# Side-chain changes in a nanobody designed against an actinomycete SH3 domain-containing protein

A phenylalanine on one strand of the target is the most distinctive residue of this site, since framework and loop side chains of the starting nanobody (VHH) converge on its ring. The target is an SH3 domain-containing protein from Actinomycetes, and the sequence shown may be just one domain of it.

Target: MVTAAAAVLVGAPTASAYGPSYCNSSTCDLSVSPSTGGIYFEMPRYTAVSMICWTDNQWYDGTNRWFKVNTVYGQGYMIANQVSNQTRVGHC

Starting nanobody: QVKLEESGGGLVQAGGSLRLSCAASGRTSSIKTVGWFRQTPGKERELVAAIKWSGGEAHYADSVKGRFTISRDNAKSTVYLQMNSLKPEDTAVYYCAAQLYGSVHPYWGPGTQVTVSS

Predicted starting complex, target first:
């Protein structure tokens, strides 16, 4: 139950302080670290994702690129190939 | 359905320790993953530790690795977060969250405040 910035009173429910990226797999993994051995929370397709930074670490599903992200579920890491509409971000 | 309740938060001096508990009730046999998140005012809630219900495999964010230990007691349907060597930056409301097999719906506890004074 995370809302954008202390319930800013905006008439539009811009559903998300998150984006413009999003989850583009049937489910996406919000991992505690940029690694595949991991424990993760599943997020549904089209969950809005704010990319924070990138880091290269463990290879998974054809890439070693991970993004630190903010989502309605919280902040964690996503493997890059699950993130669509990616934005330019710096190295973590 | 699963209901989560955190306990064990409080005020502690830097360098000290606390143990948080997350007691689960309801359909606890269906739990896949339990995680601890923390949130400070004005910041996004961050995932700091997570454990698989089956097998007990645990993972940690770099900021807490080596200081925090997540564990579970399946007989009590409870997950623990042992927090050692606490720093003022560990000050936050700590939430446990669970996700069940076959569902993306997360269940959240109401949170417990941890305050680390310098």
């Amino acid at each position: 139950m995370v809302t954008a910035a202390a319930a800013v009173l905006v008439g539009a429910p811009t559903a998300s302080a998150y984006g413009p990226s999003y989850c583009n797999s049937s489910t996406c993994d919000l991992s505690v670290s940029p690694s595949t051995g991991g424990i993760y929370f599943e997020m549904p397709r089209y969950t809005a994702v704010s990319m924070i930074c990138w880091t290269d670490n463990q290879w998974y599903d054809g890439t070693n690129r991970w993004f630190k992200v903010n989502t309605v579920y919280g902040q964690g890491y996503m493997i890059a190939n699950q993130v669509s509409n990616q934005t330019r971000v710096g190295h973590c | 359905q699963v209901k989560l309740e955190e306990s064990g938060g409080g005020l502690v001096q830097a360098g000290g320790s606390l143990r948080l508990s997350c007691a689960a009730s309801g359909r606890t046999s269906s739990i896949k993953t339990v995680g601890w998140f923390r949130q400070t005012p004005g910041k996004e809630r961050e995932l700091v530790a997570a454990i698989k219900w089956s097998g007990g495999e645990a993972h940690y964010a770099d900021s807490v690795k080596g200081r925090f230990t997540i564990s579970r007691d399946n007989a009590k349907s409870t997950v623990y977060l042992q927090m050692n060597s606490l720093k003022p930056e560990d000050t936050a409301v700590y939430y446990c969250a669970a996700q069940l097999y076959g569902s993306v719906h997360p269940y959240w506890g109401p949170g417990t405040q941890v305050t680390v004074s310098s």

All structures, and all verdicts on whether a change strengthens, weakens or maintains binding, come from computation rather than measurement. Numbering runs sequentially along each chain and follows no antibody scheme.

The phenylalanine is target F41, initially contacted by nanobody T33, F37, L47, A97 and Q99. Nearby, CDR2 lies against the loop bearing target I39, CDR3 reaches target P44 and Y73, and K32 of CDR1 forms a salt bridge with target E42. Each mutant is made from, and compared with, the best design so far, called the reference. All changes are in the nanobody.

## 1. T33D

T33D, in CDR1, sharply decreases predicted affinity. The threonine rests against target F41, whereas the aspartate mutant has no reliable modelled pose. A carboxylate is costly to strip of water and probably suits this aromatic neighbour poorly. The starting design remains the reference.

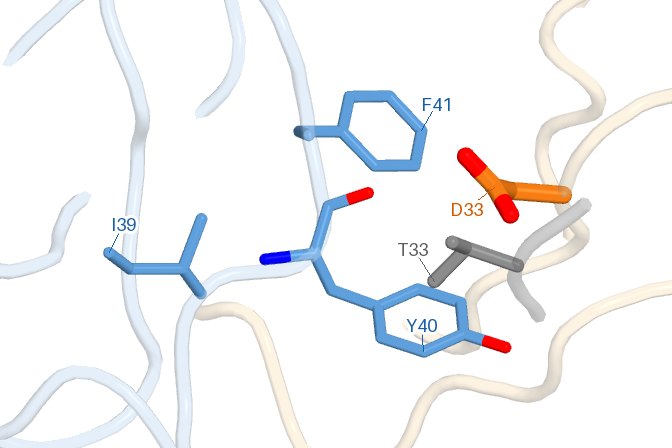
T33D beside target I39, Y40 and F41, with the old side chain in gray, the new one in orange and target residues in blue. Dashes in these pictures mark polar contacts in a single prediction; the text follows the consensus of the predictions, so the two can differ.

## 2. V104F

With V104F, in CDR3, predicted affinity increases. Valine reaches only target P44, but phenylalanine spreads across T27, E42, M43 and P44, and its backbone hydrogen-bonds to target Y73. Nanobody T33 also gains a hydrogen bond to the backbone of target Y40. The broad ring appears to cover surface that valine leaves unused. This mutant becomes the reference.

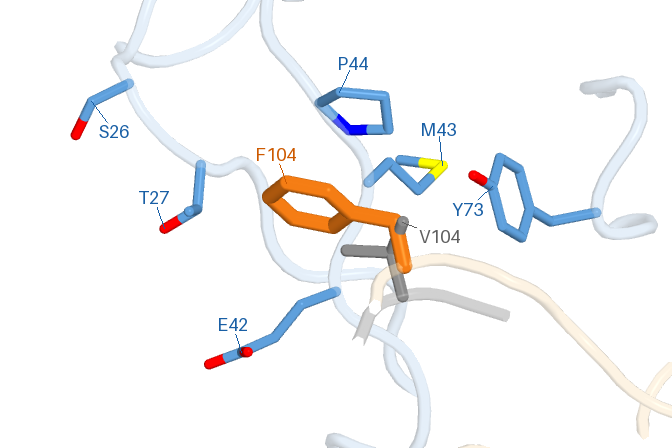
V104F with target S26, T27, E42, M43, P44 and Y73.

## 3. T33M and F104W

Combining T33M in CDR1 with F104W in CDR3 is predicted to be very harmful. Methionine lies against target I39 and Y40 but cannot make threonine's hydrogen bond. Tryptophan covers the same residues as phenylalanine, so its extra bulk finds no new partner, and the backbone bond to target Y73 is lost. Either change could be responsible, and neither is kept.

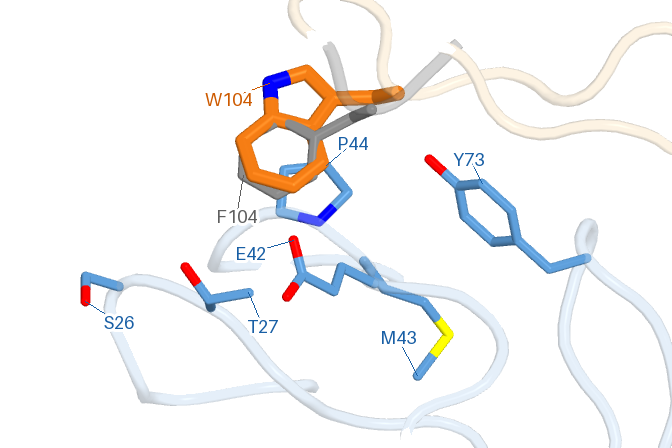
F104W with target S26, T27, E42, M43, P44 and Y73.

## 4. Q99N

Predicted affinity falls steeply with Q99N, in CDR3. Glutamine leans on target F41 while hydrogen-bonding to the backbone of target E42. Asparagine offers the same amide on a shorter arm, and the mutant yields no dependable pose. The amide may need glutamine's full length to reach the strand, and Q99 stays.

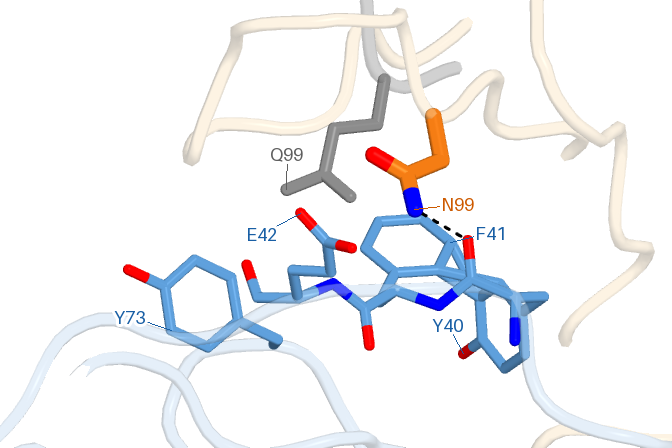
Q99N with target Y40, F41, E42 and Y73.

## 5. F104I

The CDR3 change F104I causes a large decrease in predicted affinity. Isoleucine keeps target M43 and P44 but gives up T27, E42 and the backbone bond to Y73. Nanobody T33 loses its bond to target Y40, and a new one from nanobody H105 to target Y73 does not compensate. Hydrophobicity alone seems insufficient here without a broad, flat face, so F104 is retained.

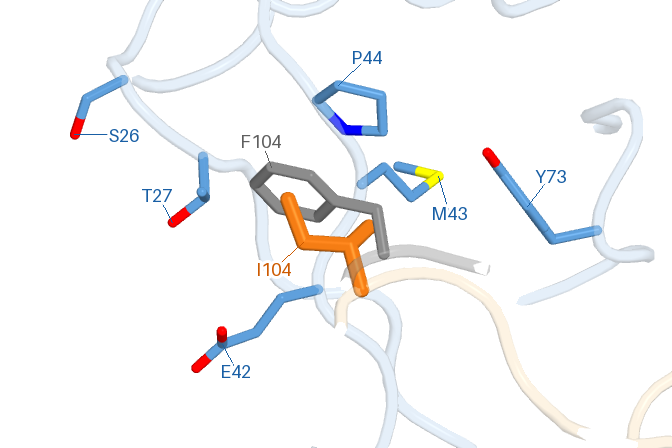
F104I with target S26, T27, E42, M43, P44 and Y73.

## 6. T33R and P106V

T33R in CDR1 and P106V in CDR3 are together predicted to be strongly harmful. Arginine touches target I39 and Y40, hydrogen-bonding to the backbone of I39 where threonine bonds to that of Y40. Valine contacts target F41 and Y73, as proline does in the reference. A long, charged residue may fit badly, or removing proline may loosen CDR3, but the effects cannot be separated. Both changes are dropped.

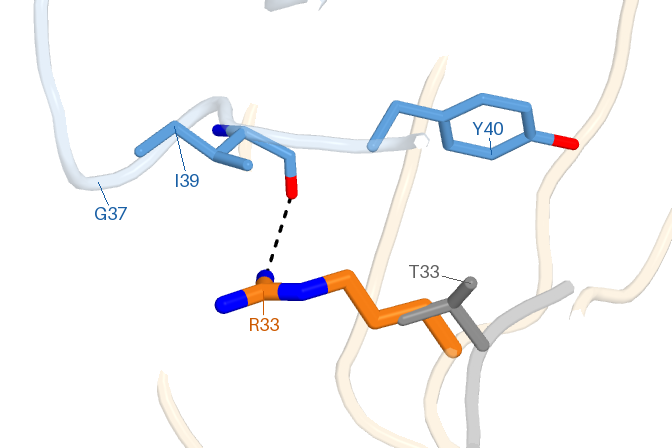
T33R with target G37, I39 and Y40.

## 7. K52I

K52I, in CDR2, decreases predicted affinity. Lysine and isoleucine each only graze target I39, so the added hydrophobic character buys no closer packing. The contacts do not explain the loss, and the lysine stays.

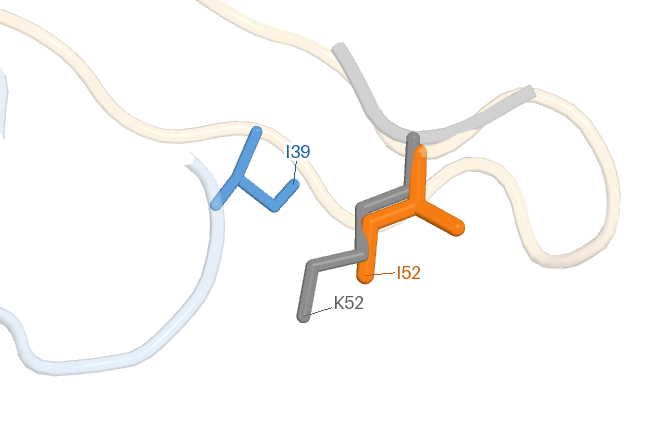
K52I beside target I39.

## 8. F104H

Placing histidine in CDR3 through F104H is predicted to be harmful. The new ring still lies on target E42, M43 and P44 and adds a hydrogen bond to the E42 backbone, but contact with T27 and the bond to Y73 disappear. A smaller, more polar ring seems to be only a partial substitute for phenylalanine. The reference is unchanged.

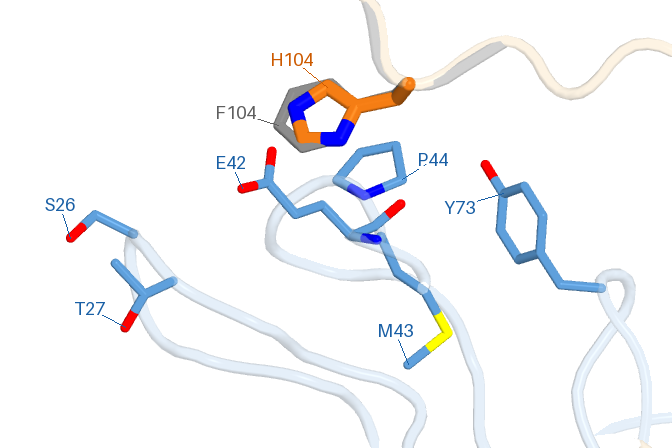
F104H with target S26, T27, E42, M43, P44 and Y73.

## 9. T33I

Predicted affinity increases with T33I, in CDR1. In the reference, threonine touches target Y40 and hydrogen-bonds to its backbone. Isoleucine forfeits that bond but spans target I39, Y40 and F41, while nanobody H59 loses its bond to the backbone of target G37. Wider nonpolar contact, from a side chain that shares threonine's β-branching, apparently outweighs these losses. The new reference carries I33 and F104.

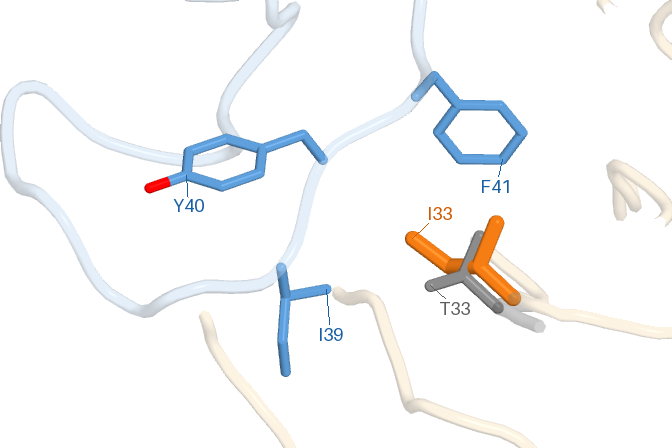
T33I with target I39, Y40 and F41.

## 10. A50L and K52N

The CDR2 pair A50L and K52N greatly decreases predicted affinity. In the reference, alanine just brushes target V32 and I39, while lysine lies along I39 and hydrogen-bonds to the backbone of target G38. The mutant cannot be placed on the target with confidence. Leucine may crowd the interface, or asparagine may fall short of the loop, but neither is tested alone and neither is adopted.

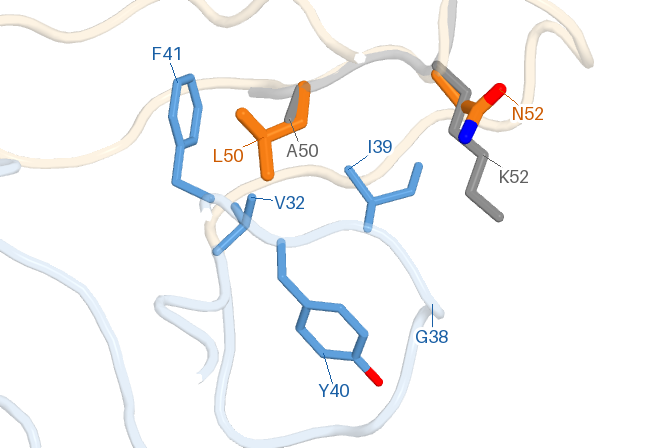
A50L and K52N laid onto the earlier design's pose, with target V32, G38, I39, Y40 and F41.

## 11. I33A

Trimming the CDR1 side chain through I33A is predicted to be harmful. Of target I39, Y40 and F41, alanine keeps only Y40. CDR2 contacts shift too, as nanobody K52 and H59 leave target I39, H59 engages G37 and G38, and nanobody A50 meets Y40. F104 also loses its backbone bond to target Y73. A methyl group is probably too small to fill the space, so I33 stays.

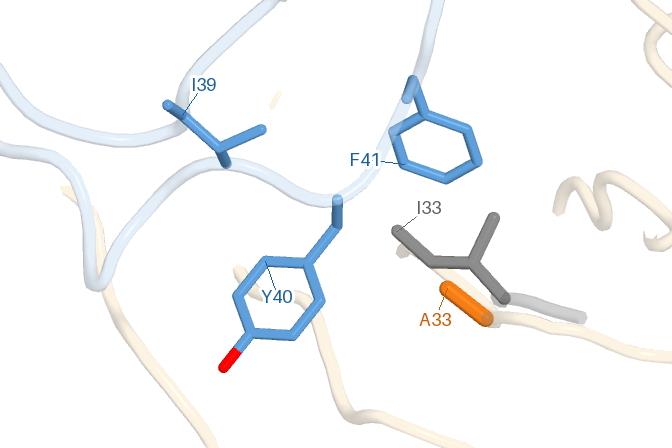
I33A with target I39, Y40 and F41.

## 12. E57Q

E57Q, in CDR2, brings a large drop in predicted affinity. Glutamate rests on target I39, whereas glutamine scarcely reaches it, and the backbone bond from nanobody F104 to target Y73 is lost. The glutamate has no salt bridge to forfeit, and these modest differences do not readily explain so large an effect. The change is discarded.

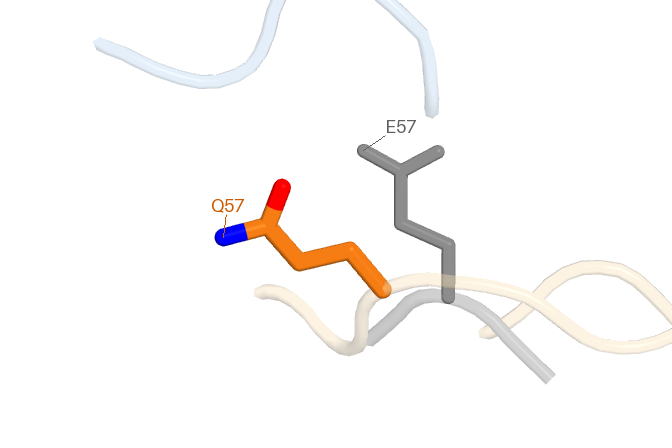
E57Q with the old binder laid onto the new pose, where no target residue is close enough to be drawn.

## 13. F104Q

F104Q, in CDR3, is predicted to be severely harmful. The ring's packing across target T27, E42, M43 and P44 and the backbone bond to Y73 give way to glancing contact with E42, P44 and Y73. Nanobody P106 picks up target F41 and nanobody W108 picks up Y73, without making good the loss. A flexible polar chain seems unable to replace the aromatic face, and F104 is kept.

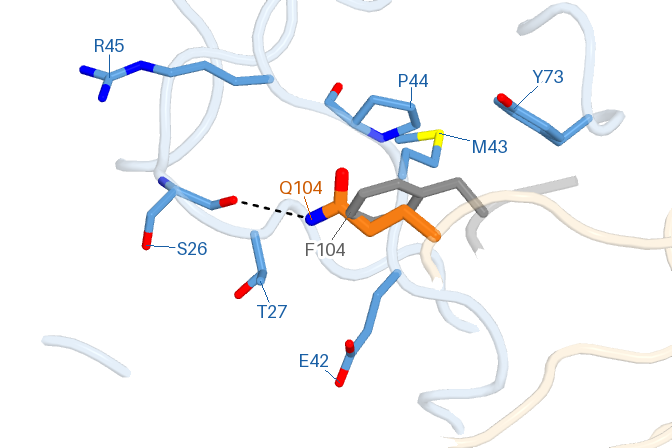
F104Q with target S26, T27, E42, M43, P44, R45 and Y73.

## 14. I33F

Predicted affinity decreases sharply with I33F, in CDR1. Phenylalanine retains target I39 and Y40 but, despite its size, loses F41. Nanobody H59 gains a bond to the backbone of target G37 and contact with G38. The rigid ring is probably the wrong shape for the space that isoleucine fills, and the reference stands.

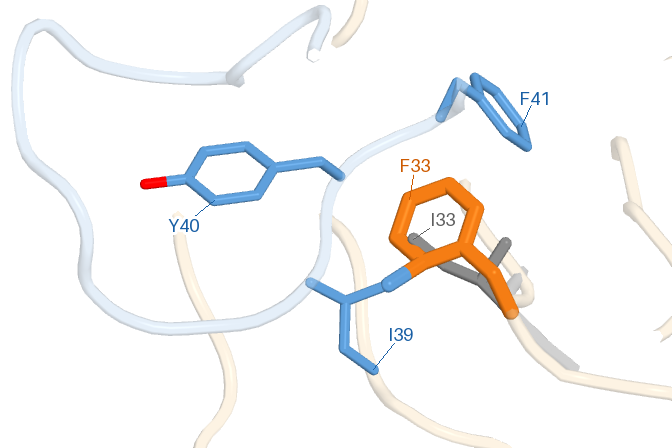
I33F with target I39, Y40 and F41.

## 15. Q99K

The CDR3 change Q99K is predicted to do great harm. Glutamine lies against target F41 and E42 and bonds to the E42 backbone, while the lysine mutant has no credible pose, even with that acidic residue nearby. Together with Q99N, this suggests a need for both glutamine's reach and its neutral amide. Q99 is retained.

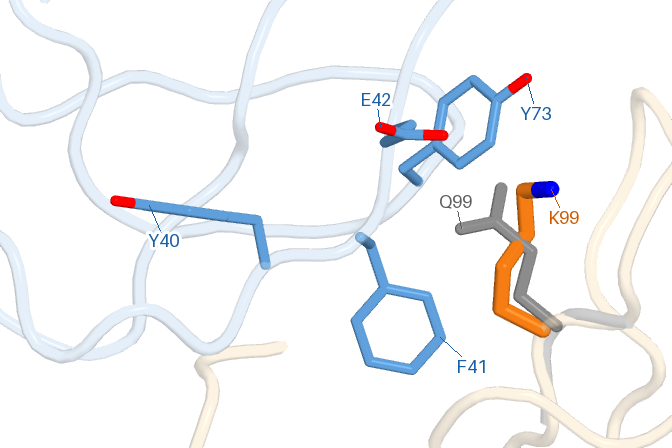
Q99K laid onto the earlier design's pose, with target Y40, F41, E42 and Y73.

## 16. I33L

I33L, in CDR1, lowers predicted affinity. Leucine holds on to target F41 but loses I39 and Y40. Since the two side chains are isomers, shape is the likely cause, with branching next to the backbone letting isoleucine meet the whole stretch. I33 remains.

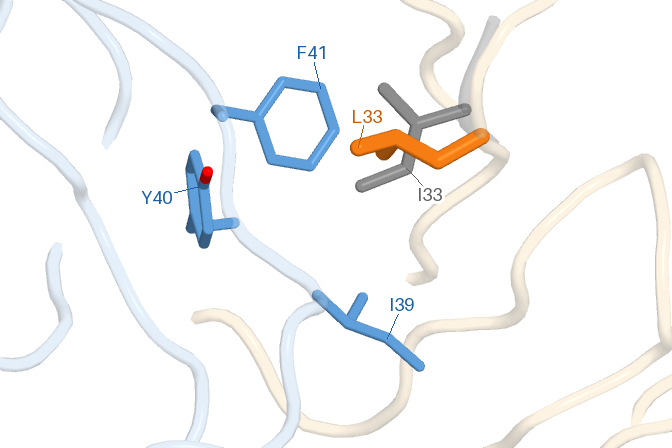
I33L with target I39, Y40 and F41.

## 17. H105R and P106L

The adjacent CDR3 changes H105R and P106L are jointly predicted to be helpful. Neither histidine nor arginine at 105 makes lasting contact with the target. Proline in the reference touches target Y73, whereas leucine reaches both Y73 and F41, and nanobody A97 loses contact with F41. Leucine bridging the aromatic rings is a plausible explanation, but no mutant isolates it and arginine could act indirectly. Both changes enter the reference.

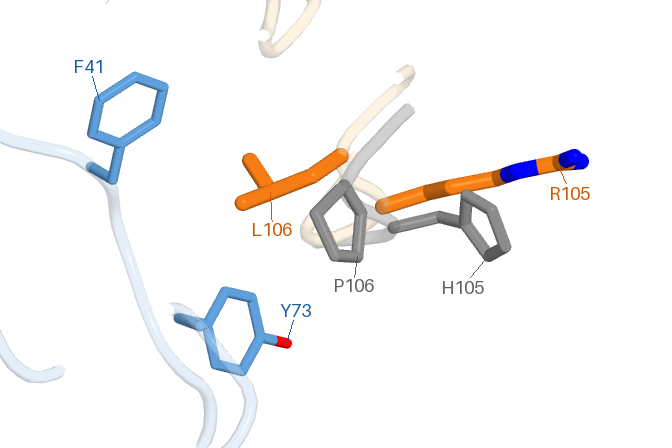
P106L and H105R with target F41 and Y73.

## 18. E57V

E57V, in CDR2, is predicted to be harmless, leaving affinity about the same. Valine rests on target I39 as glutamate does, and nanobody H59 gains hydrogen bonds to target S33 and S35, plus packing on S35, with no net benefit. Set beside E57Q, this suggests that contact with I39 matters more than negative charge. The reference keeps E57.

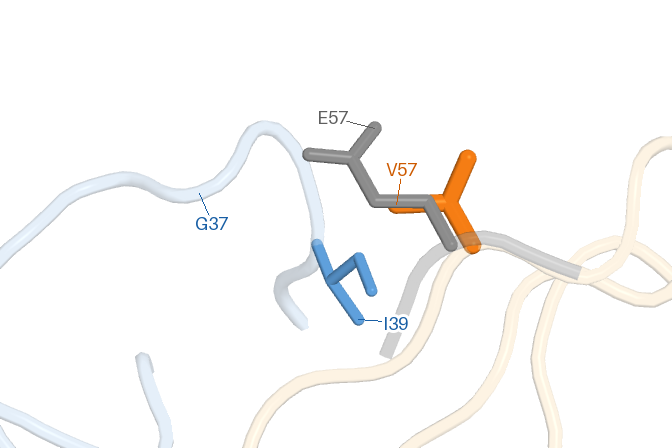
E57V with target G37 and I39.

## The best design

The best design is mutant 17, carrying T33I, V104F, H105R and P106L. Its predicted affinity is far higher than that of the starting nanobody, and its interface is modelled with confidence.

Final nanobody: QVKLEESGGGLVQAGGSLRLSCAASGRTSSIKIVGWFRQTPGKERELVAAIKWSGGEAHYADSVKGRFTISRDNAKSTVYLQMNSLKPEDTAVYYCAAQLYGSFRLYWGPGTQVTVSS

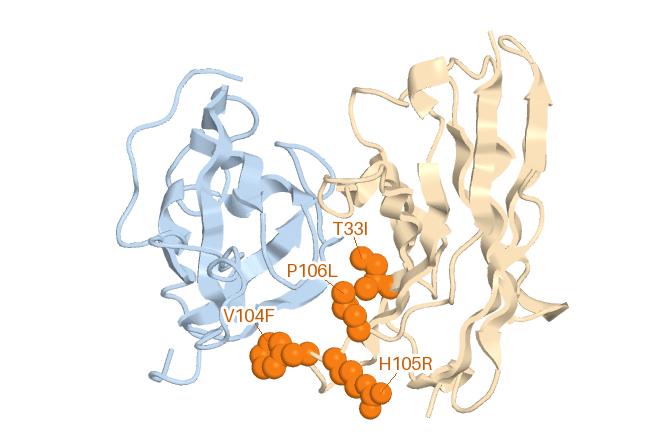
The whole final complex, with the target in pale blue, the nanobody in pale orange and side chains that differ from the start as orange spheres.

## What this target wants from a binder

The predictions favor close packing along the target stretch from I39 to P44, centred on F41. At nanobody position 33 they favor isoleucine, which spans I39, Y40 and F41, over smaller, differently branched, aromatic or acidic residues. At 104 they favor phenylalanine, covering target T27, E42, M43 and P44, over aliphatic or polar alternatives. Position 99 appears to need glutamine for its bond to the E42 backbone. Leucine at 106, against target F41 and Y73, is favored in combination with R105.

Several supporting contacts persist without being tested. Nanobody K32 pairs with target E42, and framework F37 and L47 flank target F41. Framework E44 hydrogen-bonds to target Y18, while the backbones of nanobody R45 and L47 bond to that of target Q75.

In CDR2, the predictions favor keeping K52 and a residue at 57 that rests on target I39, either glutamate or valine. They argue against glutamine at 57, against combining A50L with K52N, and against adding bulk or hydrogen bonds at the expense of a close fit.